Researcher: How does a nanobody grip a surface that mixes nonpolar side chains, charges and backbone groups needing hydrogen-bond partners? That is the problem on this RNA-binding S4 domain-containing protein from Acuticoccus.

The target sequence: MADDATGQRLDKWLCYARFAKTRTVAQALVEGGKVRVNRVKITQPSRTVRTDDVLTIRLPRDVRVVRVIGFSDRRVSPAETAALYVILSDDG

The starting nanobody: QVQLQESGGGLVQAGGSLRLSCVASGRTEGLKTFVWFRQAPGKERKFVAAILETRTRYAESVKGRFTISRDNAKNTVHLQMNSLKPEDTAVYYCHSQDVARGISYWGKGTQVTVSS

Structure prediction before any mutation:
């Protein structure tokens, strides 16, 4: 496992960055094919995400594209998510 | 509306220093985190450094050489770059975001060229 050396499990990261309320919901998103990492669909919740990875996250009412810039050992507040990712818009 | 403007880039010899600035203007009160990215020719844009309030984070490749700081009175973020290497050559971009509104802002970039 490389999640504490250079990255973090995708399911943990999604939960801690507030894309899912719980690890179980995060796991369901990944297993359901709702998440791409660097344009590749990832269905393994344990897949490590790393700094500079670009995630596409298909939520029920939204699609979020973000670049990973940090990791937390806990679910952060909404304001603190700005330390974990930057929001990417249609600018490319 | 938010505008980010980078400055301070230029040509410098290896071992030299540069100080980049990013000035935020417009409706800046929702901007909590500032991030520097860089993009070398033909490469992907890469994380360099971030500042959220007093917390800073650096890419491993720049740790100990670069320092990010923020002057809240002037809505300005700085990147002090010391001990520059040719591999630091890139366009440097300033980024911030309004998390509450889900809006991301990018500067147009400033070129840094480090000659050997």
């Amino acid at each position: 496992m490389a999640d504490d050396a250079t990255g973090q499990r995708l399911d943990k990261w999604l939960c801690y960055a507030r894309f899912a309320k719980t690890r179980t919901v995060a796991q369901a998103l990944v297993e359901g094919g709702k998440v791409r990492v660097n344009r590749v669909k990832i269905t393994q919740p344990s897949r490590t995400v790393r700094t500079d990875d670009v995630l596409t996250i298909r939520l029920p009412r939204d699609v979020r594209v973000v670049r990973v810039i940090g990791f937390s050992d806990r679910r952060v507040s909404p304001a603190e998510t700005a330390a974990l990712y930057v929001i990417l818009s249609d600018d490319g | 509306q938010v505008q980010l403007q980078e400055s301070g880039g230029g040509l410098v010899q290896a071992g030299g220093s540069l100080r980049l600035s990013c000035v935020a203007s417009g409706r800046t009160e929702g901007l909590k985190t500032f991030v520097w990215f860089r993009q070398a020719p033909g490469k992907e844009r890469k994380f360099v450094a971030a500042i959220l309030e007093t917390r800073t984070r650096y890419a491993e490749s720049v740790k100990g050489r670069f320092t990010i700081s923020r002057d809240n009175a002037k809505n300005t973020v700085h990147l002090q770059m010391n001990s520059l290497k040719p591999e630091d050559t890139a366009v440097y971009y300033c980024h911030s975001q309004d998390v509450a509104r889900g809006i991301s802002y990018w500067g147009k970039g400033t070129q840094v060229t480090v000659s050997s």

Modeller: All structures and outcomes here are computed, not measured. Numbering is sequential along each chain, without an antibody scheme. Initially, the binder's framework residues Phe37 and Phe47 meet target Ile69, while its CDR3 loop lies along target Tyr85, Val86 and Ile87. Each design is compared with the best so far, the working design.

Researcher: Will Q97W let the binder engage the target more strongly?

Modeller: No, far less strongly, by prediction. Gln97 in CDR3 hydrogen-bonds to the backbone of target Tyr85 and Ile87. Tryptophan yields no reliable pose, plausibly because its bulky ring cannot reproduce the amide's bonds.

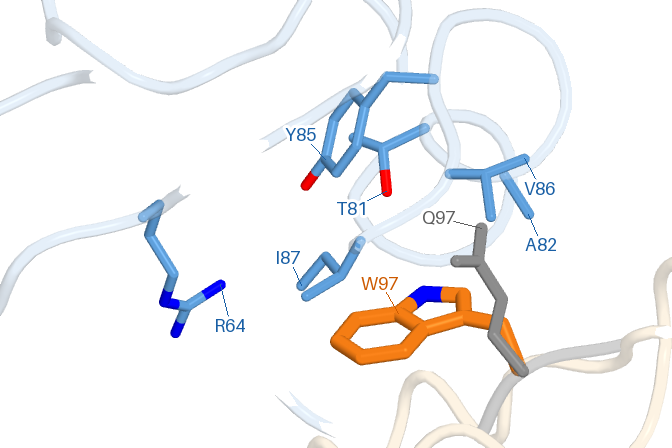
Q97W near target Tyr85 and Ile87, with the old side chain gray, the new orange and target residues blue. Only one of the repeated predictions is pictured each time, with dashes for its possible hydrogen bonds; only those that persist from model to model count as bonds in the text.

Researcher: Would a Q97Y variant lose grip?

Modeller: Yes, its predicted grip loosens greatly, leaving its placement uncertain. Tyrosine's hydroxyl, on a rigid ring, seems no substitute for that amide.

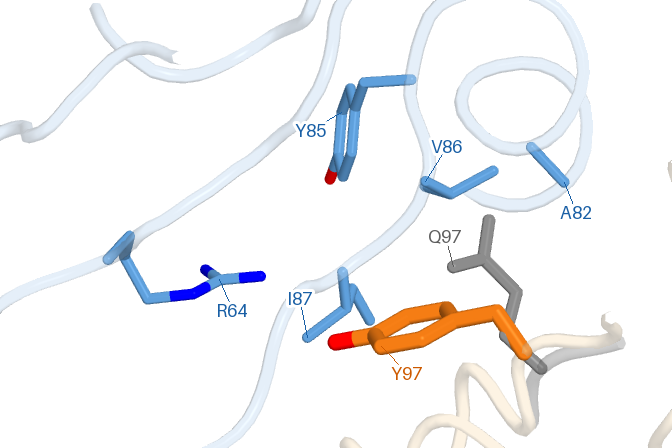
Q97Y laid onto the earlier pose, near target Tyr85 and Ile87.

Researcher: Do G102I and I103L improve complementarity?

Modeller: Yes, predicted binding improves greatly. In CDR3, Gly102 only grazes target Ile87, whereas Ile102 rests against it and target Arg64, probably burying more nonpolar surface. Binder position 103 stays peripheral, and Gln97 adds a bond to target Ala82's backbone. Neither replacement is isolated; both enter the working design.

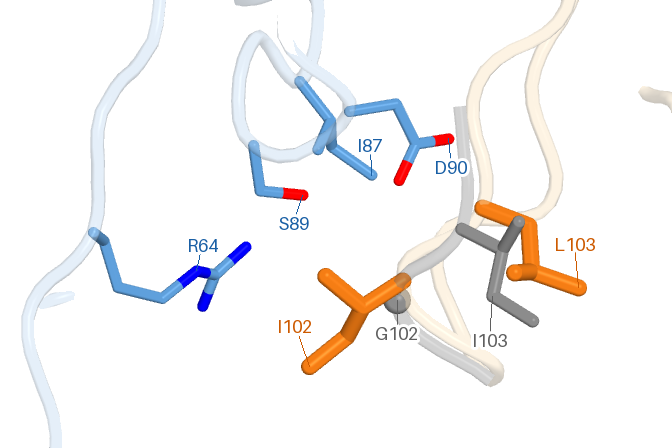
G102I and I103L near target Arg64 and Ile87.

Researcher: Gain, loss or no change from Q97F, V99I, I102E and S104Y?

Modeller: A large predicted loss, without a dependable pose. Binder Val99 ordinarily touches target Ala82, while Gln97 and Ser104 bond to target Ile87's backbone. Disturbing those bonds could explain it, but the four effects cannot be separated.

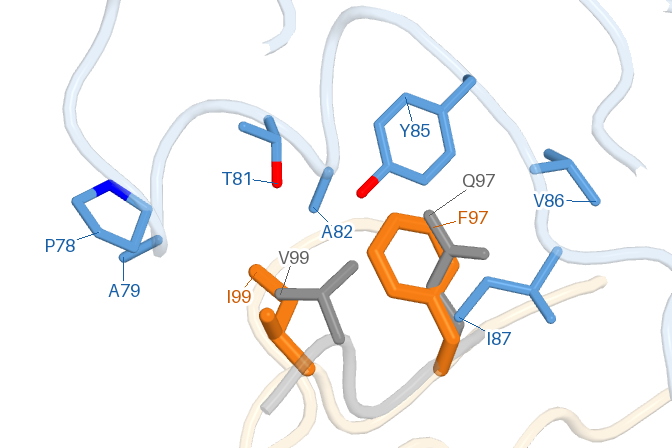
Q97F and V99I laid onto the earlier pose, near target Ala82 and Ile87.

Researcher: Will T33A, Q97N, I102W and L103I strengthen engagement?

Modeller: No, modelled binding weakens. Trp102 reaches additional target residues, Phe19, Val66 and Tyr85, but Ala33 in CDR1 and the shorter Asn97 both lack their predecessors' bonds to target Ala82's backbone. Those losses may outweigh the extra packing.

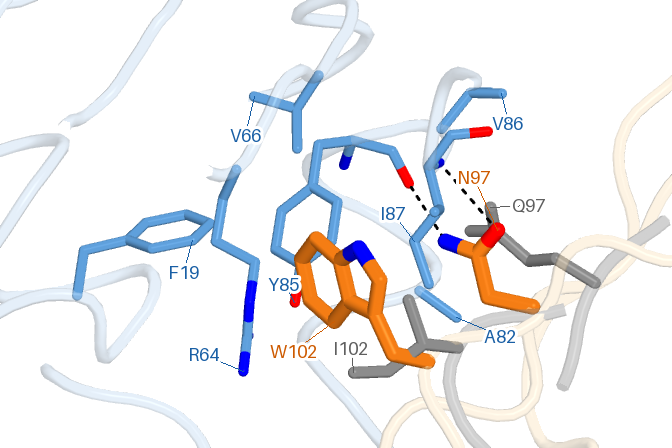
Q97N and I102W near target Phe19, Tyr85 and Ile87.

Researcher: Would I102Q loosen the grip?

Modeller: No, predicted grip stays about the same. Glutamine hydrogen-bonds to target Arg64 and still touches Ile87, perhaps offsetting the bonds that binder Thr33 and Gln97 lose to target Ala82. The working design keeps Ile102.

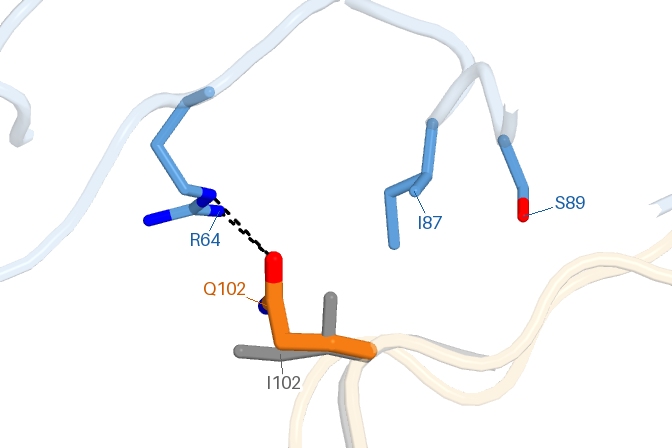
I102Q beside target Arg64 and Ile87.

Researcher: Does T33Y improve the fit?

Modeller: No, computed binding worsens sharply, with no trustworthy arrangement. The binder's small Thr33 nestles against target Ala82 and bonds to its backbone, a geometry tyrosine probably cannot match.

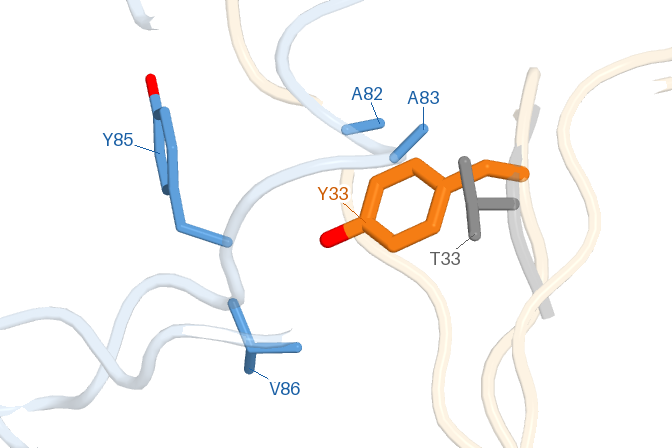
T33Y beside target Ala82 and Ala83.

Researcher: Gain, loss or no change from L52I and Q97P?

Modeller: A large predicted loss, and the pose is unresolved. Leu52 in CDR2 ordinarily contacts target Glu80 and Ala83. Isoleucine branches differently, and proline removes binder Gln97's amide while constraining the backbone; either could contribute.

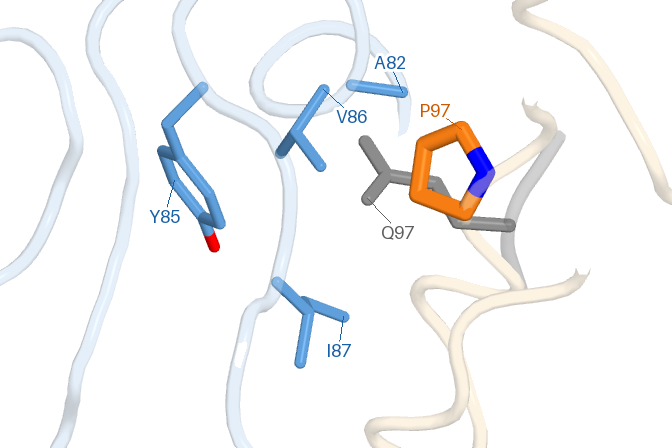
Q97P laid onto the earlier pose, near target Tyr85 and Ile87.

Researcher: Will just T33A and Q97N make the binder engage more strongly?

Modeller: No, far less strongly in the prediction. Ala33 cannot replace threonine's hydrogen bond, and Asn97 bonds only to target Tyr85's backbone. The milder loss when I102W and L103I accompany them suggests that this second pair partly compensates.

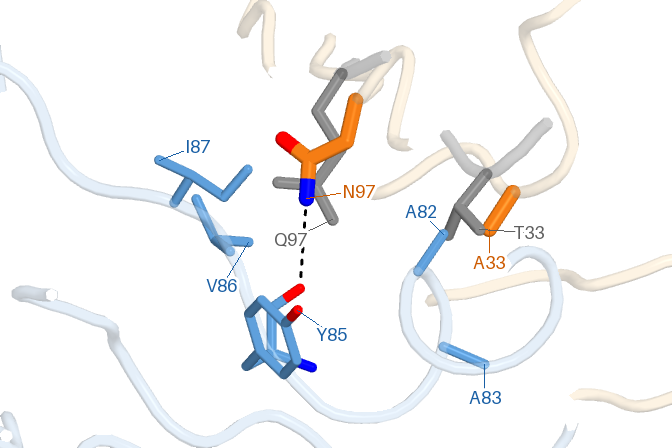
Q97N and T33A near target Ala82 and Tyr85.

Researcher: Would a variant with R57K and S104G lose grip?

Modeller: Yes, much of its predicted grip, and no convincing pose emerges. Arg57 in CDR2 ordinarily lies against target Ile69 and Gly70. Lysine lacks its flat guanidinium, and glycine strips the binder's Ser104 hydroxyl from beside target Ile87; both may matter.

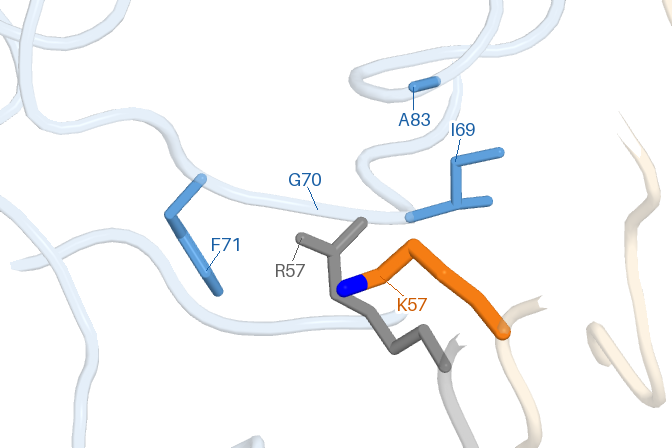
R57K near target Ile69 and Gly70.

Researcher: Do T33A, L52Q, D98P and S104D improve complementarity?

Modeller: No, predicted binding worsens greatly. Binder Thr33 and Ser104, both partners of the target backbone, are replaced, and proline may distort CDR3. Without a reliable pose, the cause stays uncertain.

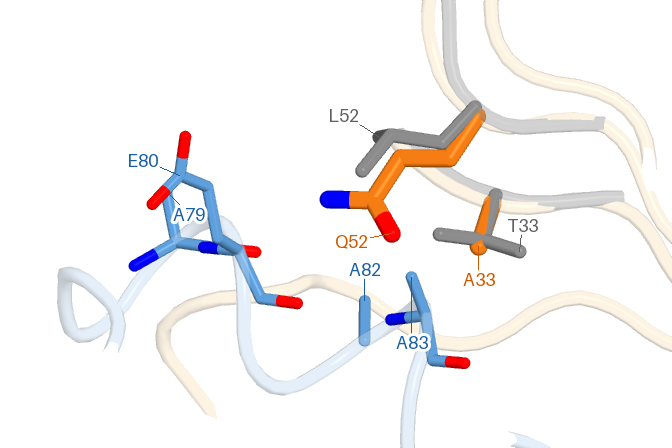
L52Q and T33A laid onto the earlier pose, near target Glu80 and Ala82.

Researcher: Gain, loss or no change from T33I alone?

Modeller: A large computed loss. Isoleucine touches target Ala82 and Ala83 but makes no hydrogen bond, and binder Leu52 loses contact with Ala83. Since threonine and isoleucine branch alike, the hydroxyl appears important.

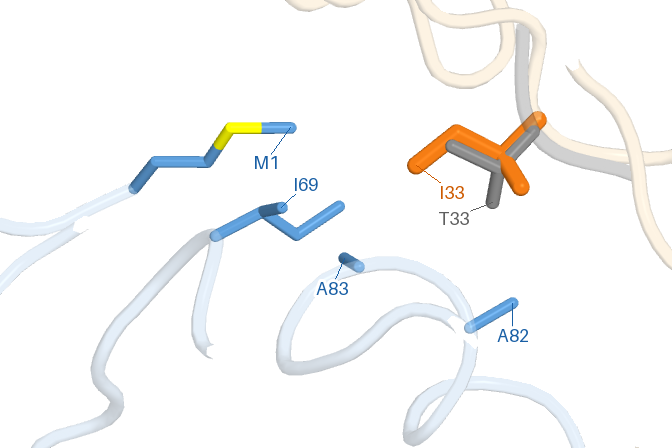
T33I beside target Ala82 and Ala83.

Researcher: Will T33F, A50F, V99Q and I102Y strengthen engagement?

Modeller: No, it is expected to weaken greatly. Both phenylalanines reach target Ile69, Gln99 bonds to target Thr81 and Tyr85, and Tyr102 to target Val65's backbone. However, the binder's Thr33 bond disappears, and its Phe47, Leu52 and Arg57 each lose a contact. Added bulk may unsettle the existing fit.

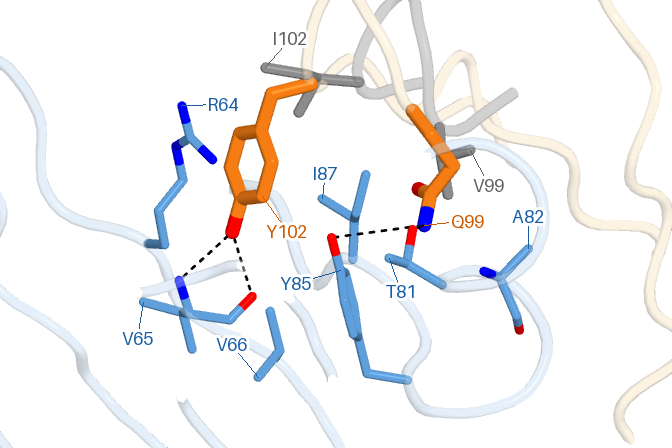
V99Q and I102Y near target Val65, Thr81 and Tyr85.

Researcher: Would L52M, R57K, I102M and S104R cost grip?

Modeller: Yes, modelled grip loosens severely. No dependable pose shows why, though a long, charged arginine may suit the space beside target Ile87 less well than the binder's compact Ser104.

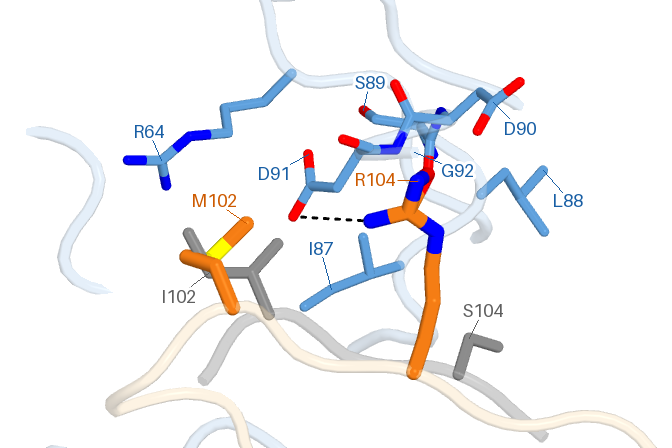
S104R and I102M near target Arg64, Ile87 and Asp90.

Researcher: Does Q97F alone improve the fit?

Modeller: No, predicted binding is far worse, with placement uncertain. Phenylalanine's ring cannot replace glutamine's bonds to the backbone of target Ala82, Tyr85 and Ile87, which probably explains the loss.

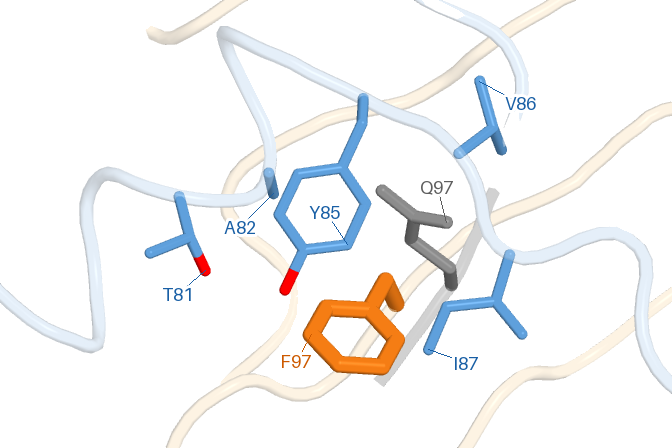
Q97F near target Ala82, Tyr85 and Ile87.

Researcher: Gain, loss or no change from S104P?

Modeller: A large predicted loss. Proline still touches target Ile87 but has no hydrogen-bond donor for its backbone, and binder Gln97 loses its bond to target Ala82. Packing alone seems insufficient here.

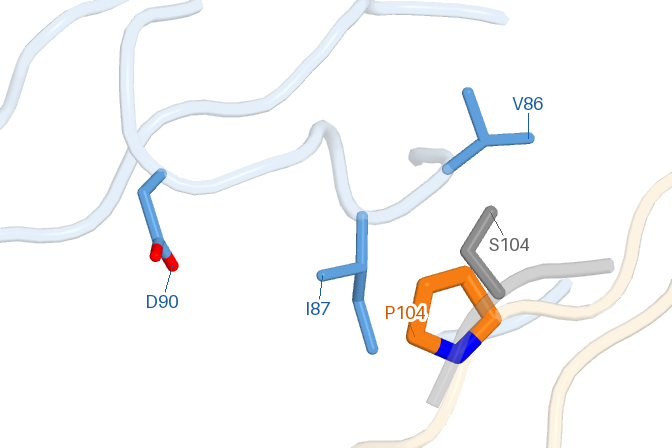
S104P beside target Ile87.

Researcher: Will I102R let the binder engage more strongly?

Modeller: Yes, more strongly, by prediction. Arginine gives up packing with target Ile87, keeps it with Arg64, and forms a salt bridge to target Asp62. That attraction apparently outweighs the like charge of Arg64, and binder Arg55's new proximity to target Arg74. Arg102 joins the working design.

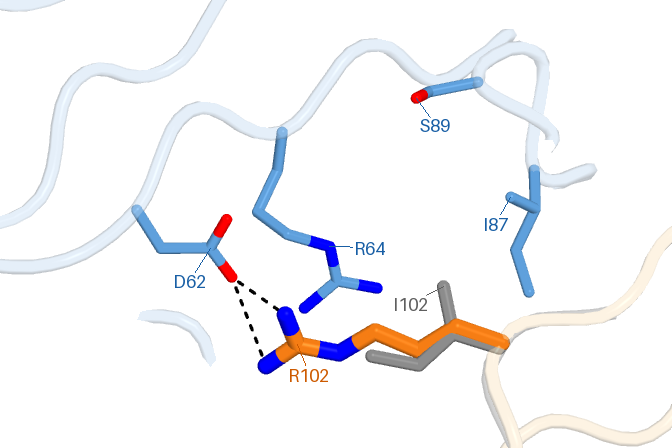
I102R near target Asp62 and Arg64.

Researcher: Would a variant with L52N, E53G, R102W and L103I lose grip?

Modeller: No, its predicted grip tightens. Trp102 trades the salt bridge for packing against target Phe19, Arg64, Val66, Tyr85, Ile87 and Asp90, plus hydrogen bonds to Ser89 and a backbone-to-backbone bond with Asp91. Binder Ser104 adds a backbone bond to target Asp90.

Asn52 keeps contact with target Ala83 but not Glu80, which also loses its salt bridge to binder Arg55. The binder's Gly53 makes no lasting contact, and Ile103 only brushes the target. The broad indole ring is a plausible contributor, but is not isolated. All four replacements carry forward.

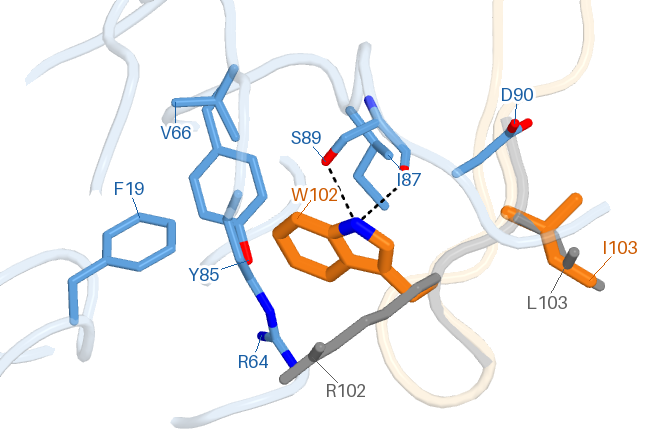
R102W and L103I near target Phe19, Val66, Tyr85 and Ile87.

Researcher: Which design is best overall?

Modeller: That one, predicted to bind far better than the start, with a confidently modelled interface. Its net replacements are L52N, E53G and G102W.

Its sequence: QVQLQESGGGLVQAGGSLRLSCVASGRTEGLKTFVWFRQAPGKERKFVAAINGTRTRYAESVKGRFTISRDNAKNTVHLQMNSLKPEDTAVYYCHSQDVARWISYWGKGTQVTVSS

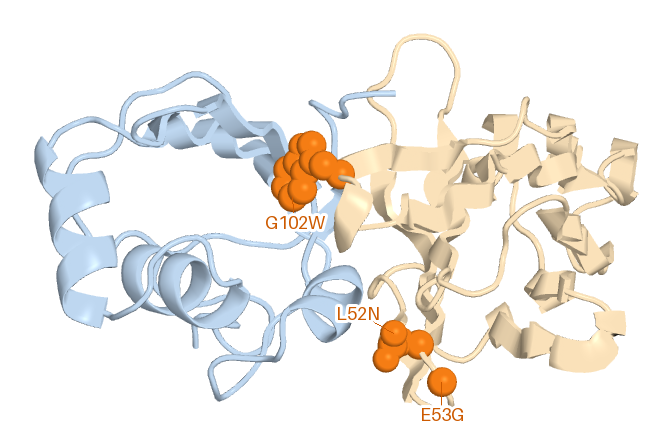
The final complex, target pale blue and binder pale orange, with side chains that differ from the start as orange spheres.

Researcher: What does this target want from a binder?

Modeller: The predictions favor precisely sized polar partners for the target backbone: binder Thr33 for Ala82, Gln97 for Tyr85 and Ile87, and Ser104 for Ile87. Around them, binder Phe37, Phe47, Arg57, His95 and Trp106 cover target Thr51, Arg67, Ile69 and Val86, though those aromatic positions are never varied.

Binder position 102 offers the most latitude. The predictions favor a substantial side chain there: arginine reaching target Asp62 or, alongside its companion replacements, tryptophan spanning the patch around target Phe19 and Val66. They disfavor aromatics at binder positions 33 and 97, losing the hydroxyl at 33, proline at 104, and extra packing bought at the expense of those backbone hydrogen bonds.